Q: What surface does this minibinder cover on its target, a reactive intermediate/imine deaminase from Actinomycetes?

Target: MPSAAGPPLSTSRWIGDQLHTSGIVAMTPGRDLSSDVNVQIQTIFDQLAGLLSSNDLSTSSVGSVSVYLASMEYFDALNTAYREFFGPPYPVRTTISCGLFPGVLVEMSIIATGRNEQRGEILP

Starting binder: SENEIITLKEIVEYVLKNIKVTPLLLKLLDQFIKKMKKEGIKAAPKKEMKTLFSDFLYEQRQSQ

Structure prediction before any mutation:
């Protein structure tokens, strides 16, 4: 591989019919990381929506979500935005509080089920 | 204001007020200050300084 200094992980990867993601956080190059948990959650969902759309998937494709909170004080804020983003039937979910990278209040990873059949080919 | 020029000391003070203090944060702040000094950045508008720090955090998370 080129000598680029990226972490030893894939942002997302297809394993069979399932798209798996690494942890998604509200960090975006060129934008300040907000100290407002609601802004961070919305940023994560915007990134997730973009990832799903680029794979011809939707929120209904997501079967599993892991949520990591810097503090359980963010639980209600999470649920409010989560309910609106996914809608029923909801993915299975685990939510815990744990240490996160400095400044990060919320991190999520997901597993979605699907396949790239509507185009009939695999693109790079 | 977000256009107010702030120093490296002032961005450190801002960060410590707004991000939970941990040993990792303190290490990252030290590295950020060294990087800014190496790049000749001693002061900048607050908005830009905040973005420089957030970009630094992004790069560090990617480089772990």
């Amino acid at each position: 591989m080129p000598s680029a200094a990226g972490p030893p992980l894939s942002t997302s990867r297809w394993i069979g019919d399932q798209l798996h993601t690494s942890g998604i956080v509200a960090m975006t190059p060129g934008r300040d990381l907000s100290s407002d948990v609601n802004v961070q959650i919305q940023t994560i969902f915007d990134q997730l929506a973009g990832l799903l759309s680029s794979n011809d998937l939707s929120t209904s494709s997501v079967g599993s979500v892991s949520v990591y909170l810097a503090s359980m004080e963010y639980f209600d804020a999470l649920n409010t935005a989560y309910r609106e983003f996914f809608g029923p039937p909801y993915p299975v979910r685990t939510t815990i509080s744990c240490g996160l990278f400095p400044g990060v209040l919320v991190e999520m990873s997901i597993i979605a089920t699907g396949r790239n059949e509507q185009r009939g080919e695999i693109l790079p | 204001s977000e256009n107010e020029i702030i120093t490296l000391k002032e961005i450190v003070e801002y960060v410590l007020k707004n991000i939970k203090v941990t040993p990792l944060l303190l290490k990252l702040l030290d590295q950020f200050i060294k990087k800014m000094k190496k790049e000749g950045i001693k002061a900048a508008p607050k908005k830009e300084m905040k973005t420089l720090f957030s970009d630094f955090l992004y790069e560090q998370r990617q480089s772990q």

A: Mostly loops. The binder's third helix runs along the target's Val25 to Leu33 stretch and also reaches Pro7, Phe101 and the strand residue Glu107. Its second helix and the preceding loop cover the target's Phe101, Pro102 and Gly103. All structures and effects here come from computation, not experiment. Each variant is compared with the template, meaning the best design so far.

Q: Could you help me understand how p.Leu57Ala affects recognition of the target?

A: Predicted recognition suffers badly. The binder's Leu57, in the third helix, rests against the target's Phe101, and with alanine no reliable binding pose emerges. A methyl group is probably too short to cover that ring. Leucine stays.

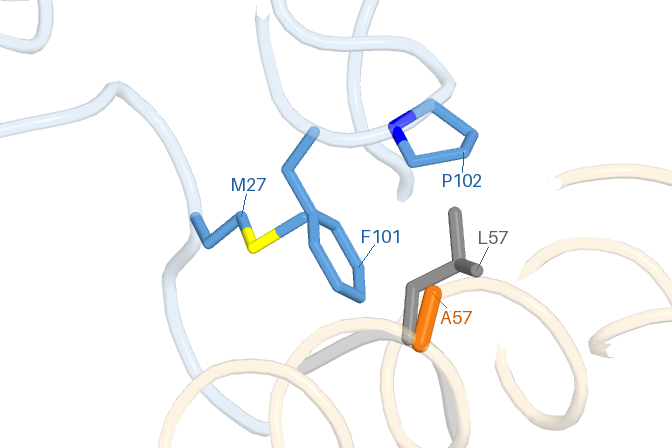
The p.Leu57Ala variant laid onto the template's pose, with the old side chain gray, the new one orange, and target Met27, Phe101 and Pro102 blue. Throughout, dashed lines are the polar contacts of just the one model drawn; the description keeps to bonds found in a majority of the models.

Q: Would you expect p.Lys50Asn with p.Gln64Phe to help the binder engage?

A: No, the pair is predicted to hinder engagement and is dropped. Phe64, at the binder's tip, gains contact with target Phe101, but Asn50 in the third helix gives up lysine's salt bridge to target Asp32. That aspartate also trades a hydrogen bond with binder Ser54 for bonds with Thr51. Losing the charge pair may outweigh the gains, though neither mutation is isolated.

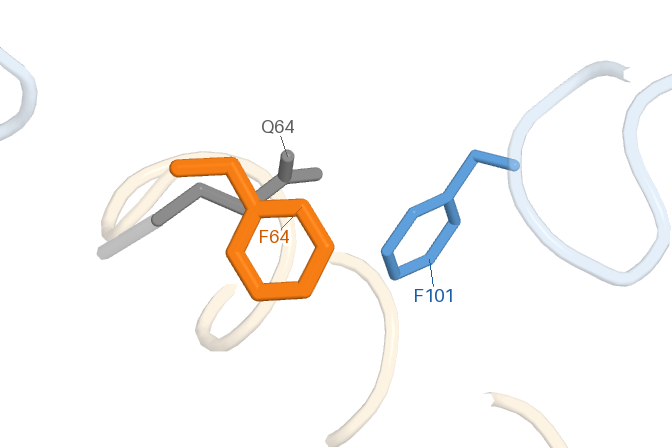
The p.Gln64Phe mutation beside target Phe101.

Q: I'm thinking about p.Leu24Glu with p.Leu25Phe. Worth it?

A: Probably not; binding is predicted to fall sharply, so the template stands. Both leucines, in the second helix, touch target Pro102, and Leu24 also meets Phe101. The variant cannot be placed with confidence. A charge against this nonpolar patch, a bulky ring, or both could be responsible.

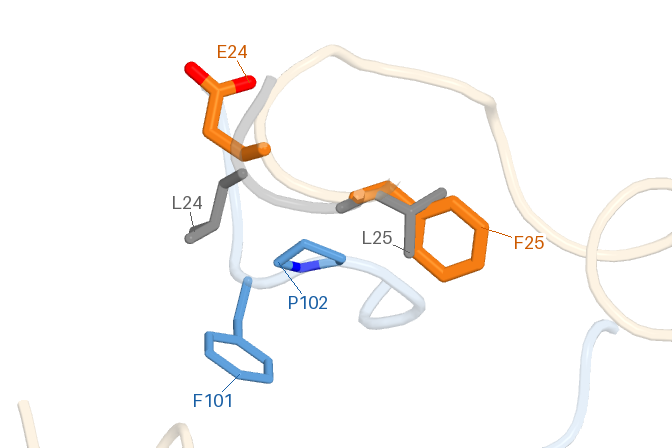
The p.Leu24Glu and p.Leu25Phe mutations with target Phe101 and Pro102.

Q: What do p.Ser54Ala and p.Gln62Glu together do to recognition?

A: It suffers greatly in the prediction, and neither is kept. In the third helix, Ser54 hydrogen-bonds to target Asp32 and the Leu33 backbone, while Gln62 lies against target Pro7. The variant has no dependable pose. Losing the serine hydroxyl is a plausible cause, but the new charge near Pro7 may contribute.

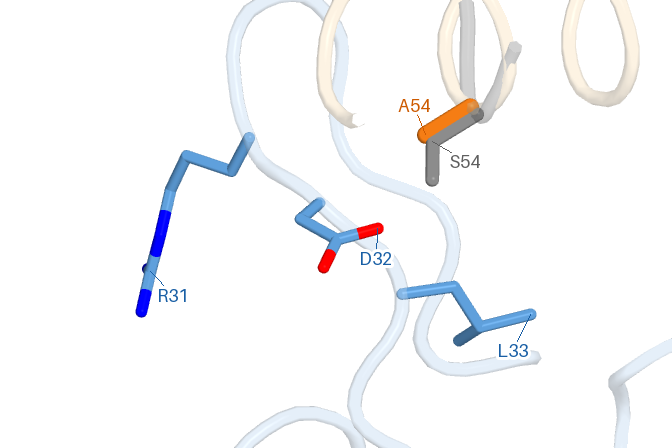
The p.Ser54Ala mutation with target Arg31, Asp32 and Leu33.

Q: Would you expect p.Ile19Tyr with p.Gln62Met to help?

A: Yes, modelled engagement improves, and this becomes the template. The partners are unchanged: binder loop residue 19 meets target Pro102 and Gly103, and residue 62 meets target Pro7. An aromatic ring and a flexible nonpolar chain can both suit proline, so either mutation could be improving the fit.

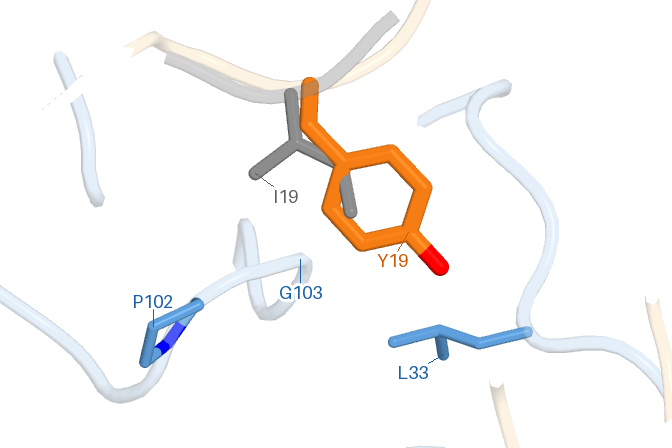
The p.Ile19Tyr mutation with target Leu33, Pro102 and Gly103.

Q: How about p.Tyr19Met with p.Thr51Ile? Worth it?

A: Probably not; predicted binding falls, and the pair is set aside. Met19 still touches target Pro102 but loses Gly103, while Ile51 in the third helix meets target Gly30 and Arg31 as threonine does. That points tentatively to position 19.

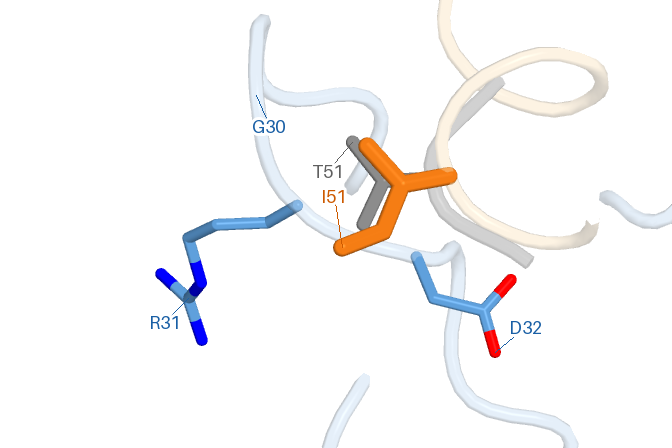
The p.Thr51Ile mutation with target Gly30, Arg31 and Asp32.

Q: I wonder how p.Leu25Ile affects recognition.

A: It is predicted to suffer severely, so leucine remains. Binder Leu25 sits against target Pro102, whereas the isoleucine variant finds no convincing pose. The two are equal in size, which suggests shape matters: isoleucine branches nearer the backbone and may fit the helix or the proline less well.

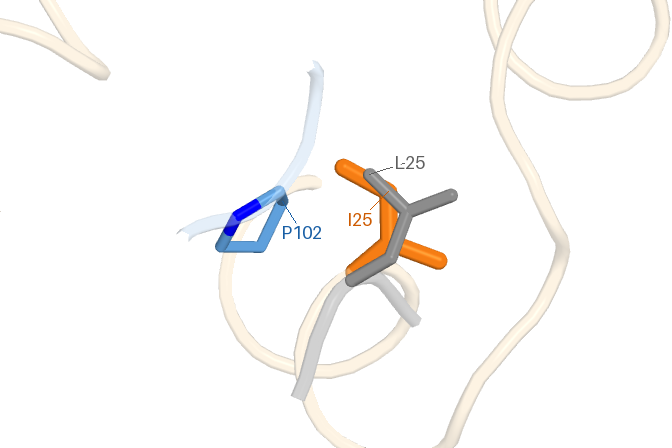
The p.Leu25Ile mutation beside target Pro102.

Q: Would p.Thr51Ile alone help the binder engage?

A: Yes, it is expected to help, and it joins the template. Ile51 keeps threonine's contacts with target Gly30 and Arg31 and extends to Asp32, so the larger side chain seems to cover that loop better. This also implicates p.Tyr19Met in the earlier pair's decline.

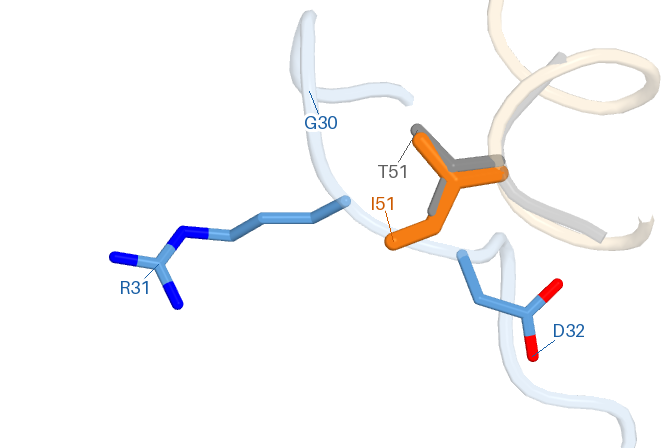
The p.Thr51Ile mutation alone, with target Gly30, Arg31 and Asp32.

Q: Is p.Leu25Tyr worth making?

A: Probably not; a large drop in binding is predicted, and it is discarded. Tyr25 reaches target Gly103 as well as Pro102, but binder Tyr19 leaves Pro102, touching target Ser35 and hydrogen-bonding to the Leu33 backbone. Binder Lys20 gains a salt bridge to target Glu73. Despite these new contacts, the bigger ring may disrupt a better arrangement around the proline.

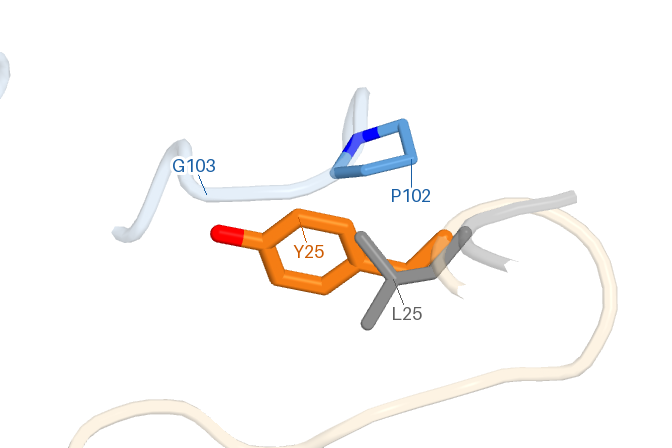
The p.Leu25Tyr mutation with target Pro102 and Gly103.

Q: How does recognition respond to p.Tyr19Trp with p.Gln64Leu?

A: Computed recognition suffers, leaving the template as it is. Trp19 retains tyrosine's contacts with target Pro102 and Gly103, and Leu64 loses only glutamine's glancing contact with target Pro7 and Pro8. The contacts do not clearly explain the decline.

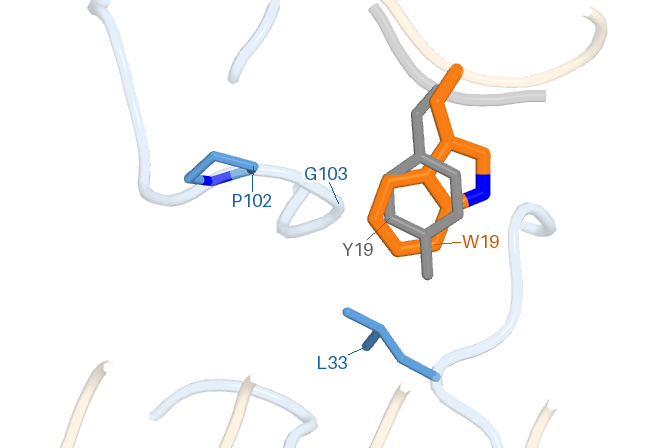
The p.Tyr19Trp mutation with target Leu33, Pro102 and Gly103.

Q: Would you expect p.Asp55Ser to help engagement?

A: No, it is predicted to hinder it greatly, so aspartate is retained. Asp55, in the third helix, hydrogen-bonds to the backbone of target Gly30. With serine the binder's placement becomes uncertain, perhaps because a short, neutral side chain cannot reproduce the carboxylate's bond.

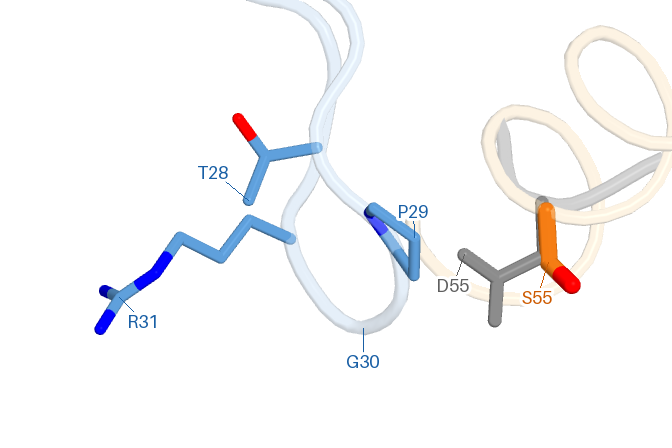
The p.Asp55Ser variant laid onto the template's pose, with target Thr28 through Arg31.

Q: I'm considering p.Tyr19Leu. Worth it?

A: Probably not; predicted binding falls steeply, and tyrosine stays. Leu19 keeps target Gly103 but loses Pro102. Like methionine, it covers only part of what tyrosine does. Isoleucine and tryptophan reach both residues, though, so the precise fit probably matters too.

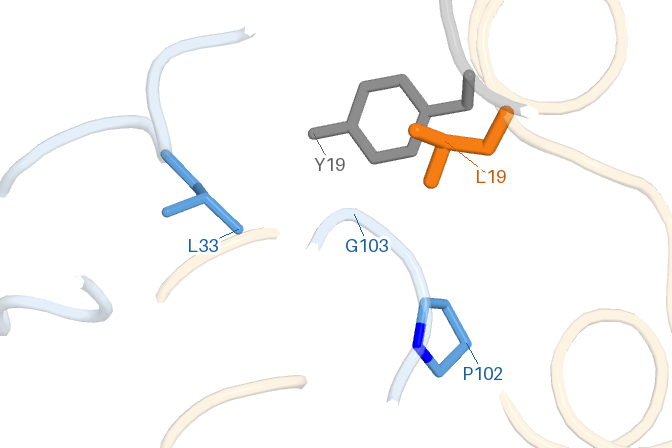
The p.Tyr19Leu mutation with target Leu33, Pro102 and Gly103.

Q: Can you explain the effect of p.Arg61Tyr on recognition?

A: Predicted recognition looks essentially the same, and the template keeps arginine. From the third helix, either side chain lies against target Val25, Met27 and Phe101, but tyrosine lacks the salt bridge to Glu107. Either that bridge adds little or the ring compensates for it.

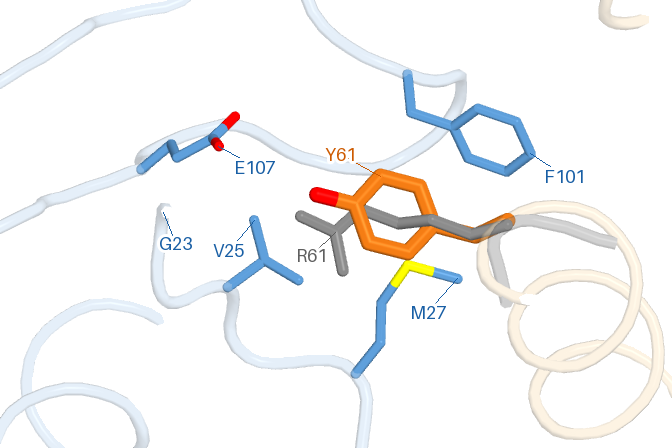
The p.Arg61Tyr mutation with target Val25, Met27, Phe101 and Glu107.

Q: Should p.Gln60Tyr help the binder engage?

A: Yes, engagement is predicted to improve, and the mutation is carried forward. Gln60, in the third helix, only grazes target Phe101, whereas tyrosine settles against it. Contact between the rings apparently outweighs losses elsewhere: binder Leu28 leaves target Phe101 and Pro102, and binder Arg61 leaves target Val25.

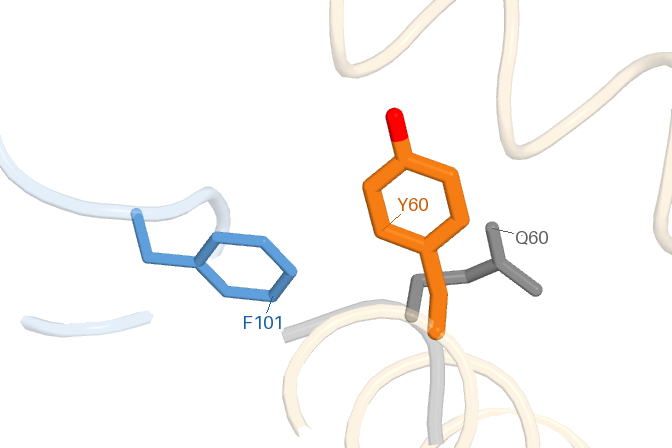
The p.Gln60Tyr mutation beside target Phe101.

Q: Would p.Asp55Gln be worthwhile?

A: Probably not; binding is expected to fall a long way, and the template is unchanged. Aspartate bonds to the target's Gly30 backbone, while glutamine yields no trustworthy pose. With serine also faring poorly, polarity alone seems insufficient, and aspartate's length or charge probably matters.

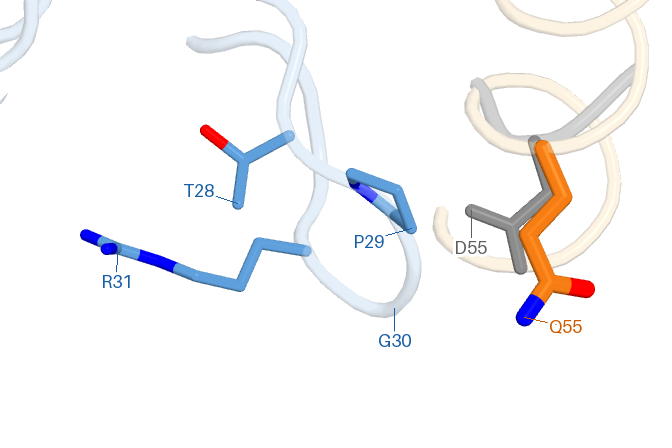
The p.Asp55Gln variant laid onto the template's pose, with target Thr28 through Arg31.

Q: What happens to recognition with p.Tyr14Trp and p.Arg61Tyr?

A: It is predicted to suffer, so neither is adopted. In the first helix, Trp14 loses tyrosine's faint contact with target Asp32. Arg61 rests only on target Phe101 in this template, and Tyr61 adds Val25 and Met27. Binder Leu28 regains Phe101, while Ile51 loses target Arg31. The earlier neutral result for p.Arg61Tyr casts suspicion on Trp14, but position 61 now neighbours Tyr60, so the cause remains open.

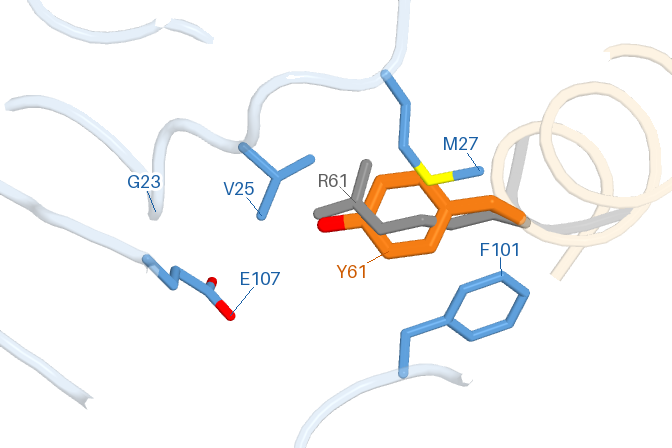
The p.Arg61Tyr mutation of this pair, with target Val25, Met27, Phe101 and Glu107.

Q: Which design comes out best overall?

A: The one carrying p.Ile19Tyr, p.Thr51Ile, p.Gln60Tyr and p.Gln62Met. It is predicted to bind far better than the starting design, with a confidently modelled interface.

Its sequence: SENEIITLKEIVEYVLKNYKVTPLLLKLLDQFIKKMKKEGIKAAPKKEMKILFSDFLYEYRMSQ

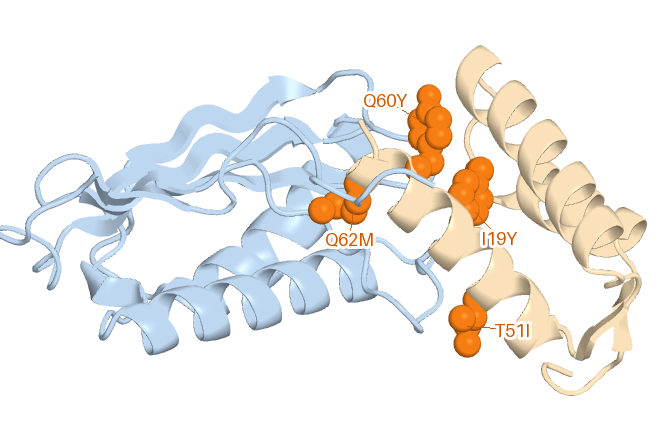
The final complex, with the target pale blue, the binder pale orange, and side chains that differ from the start as orange spheres.

Q: So what does this target want from a binder?

A: Around the target's Phe101 to Gly103, the predictions favor closely fitted nonpolar and aromatic side chains: binder Leu25 and Leu57, Tyr19 and Tyr60, and probably Leu24. Along the target's Gly30 to Leu33, they favor binder Ile51 for packing and Asp55 for its backbone hydrogen bond. Binder Lys50 and Ser54 appear to suit target Asp32, and Met62 to suit target Pro7, though that evidence comes from paired mutations. Binder position 61 accepts arginine or tyrosine in at least one setting.

The predictions argue against shrinking Leu57, reshaping or enlarging Leu25, putting leucine or methionine at 19, and replacing Asp55 with a neutral polar residue. Extra contacts alone are a poor guide, since a variant can gain several and still have much weaker predicted binding.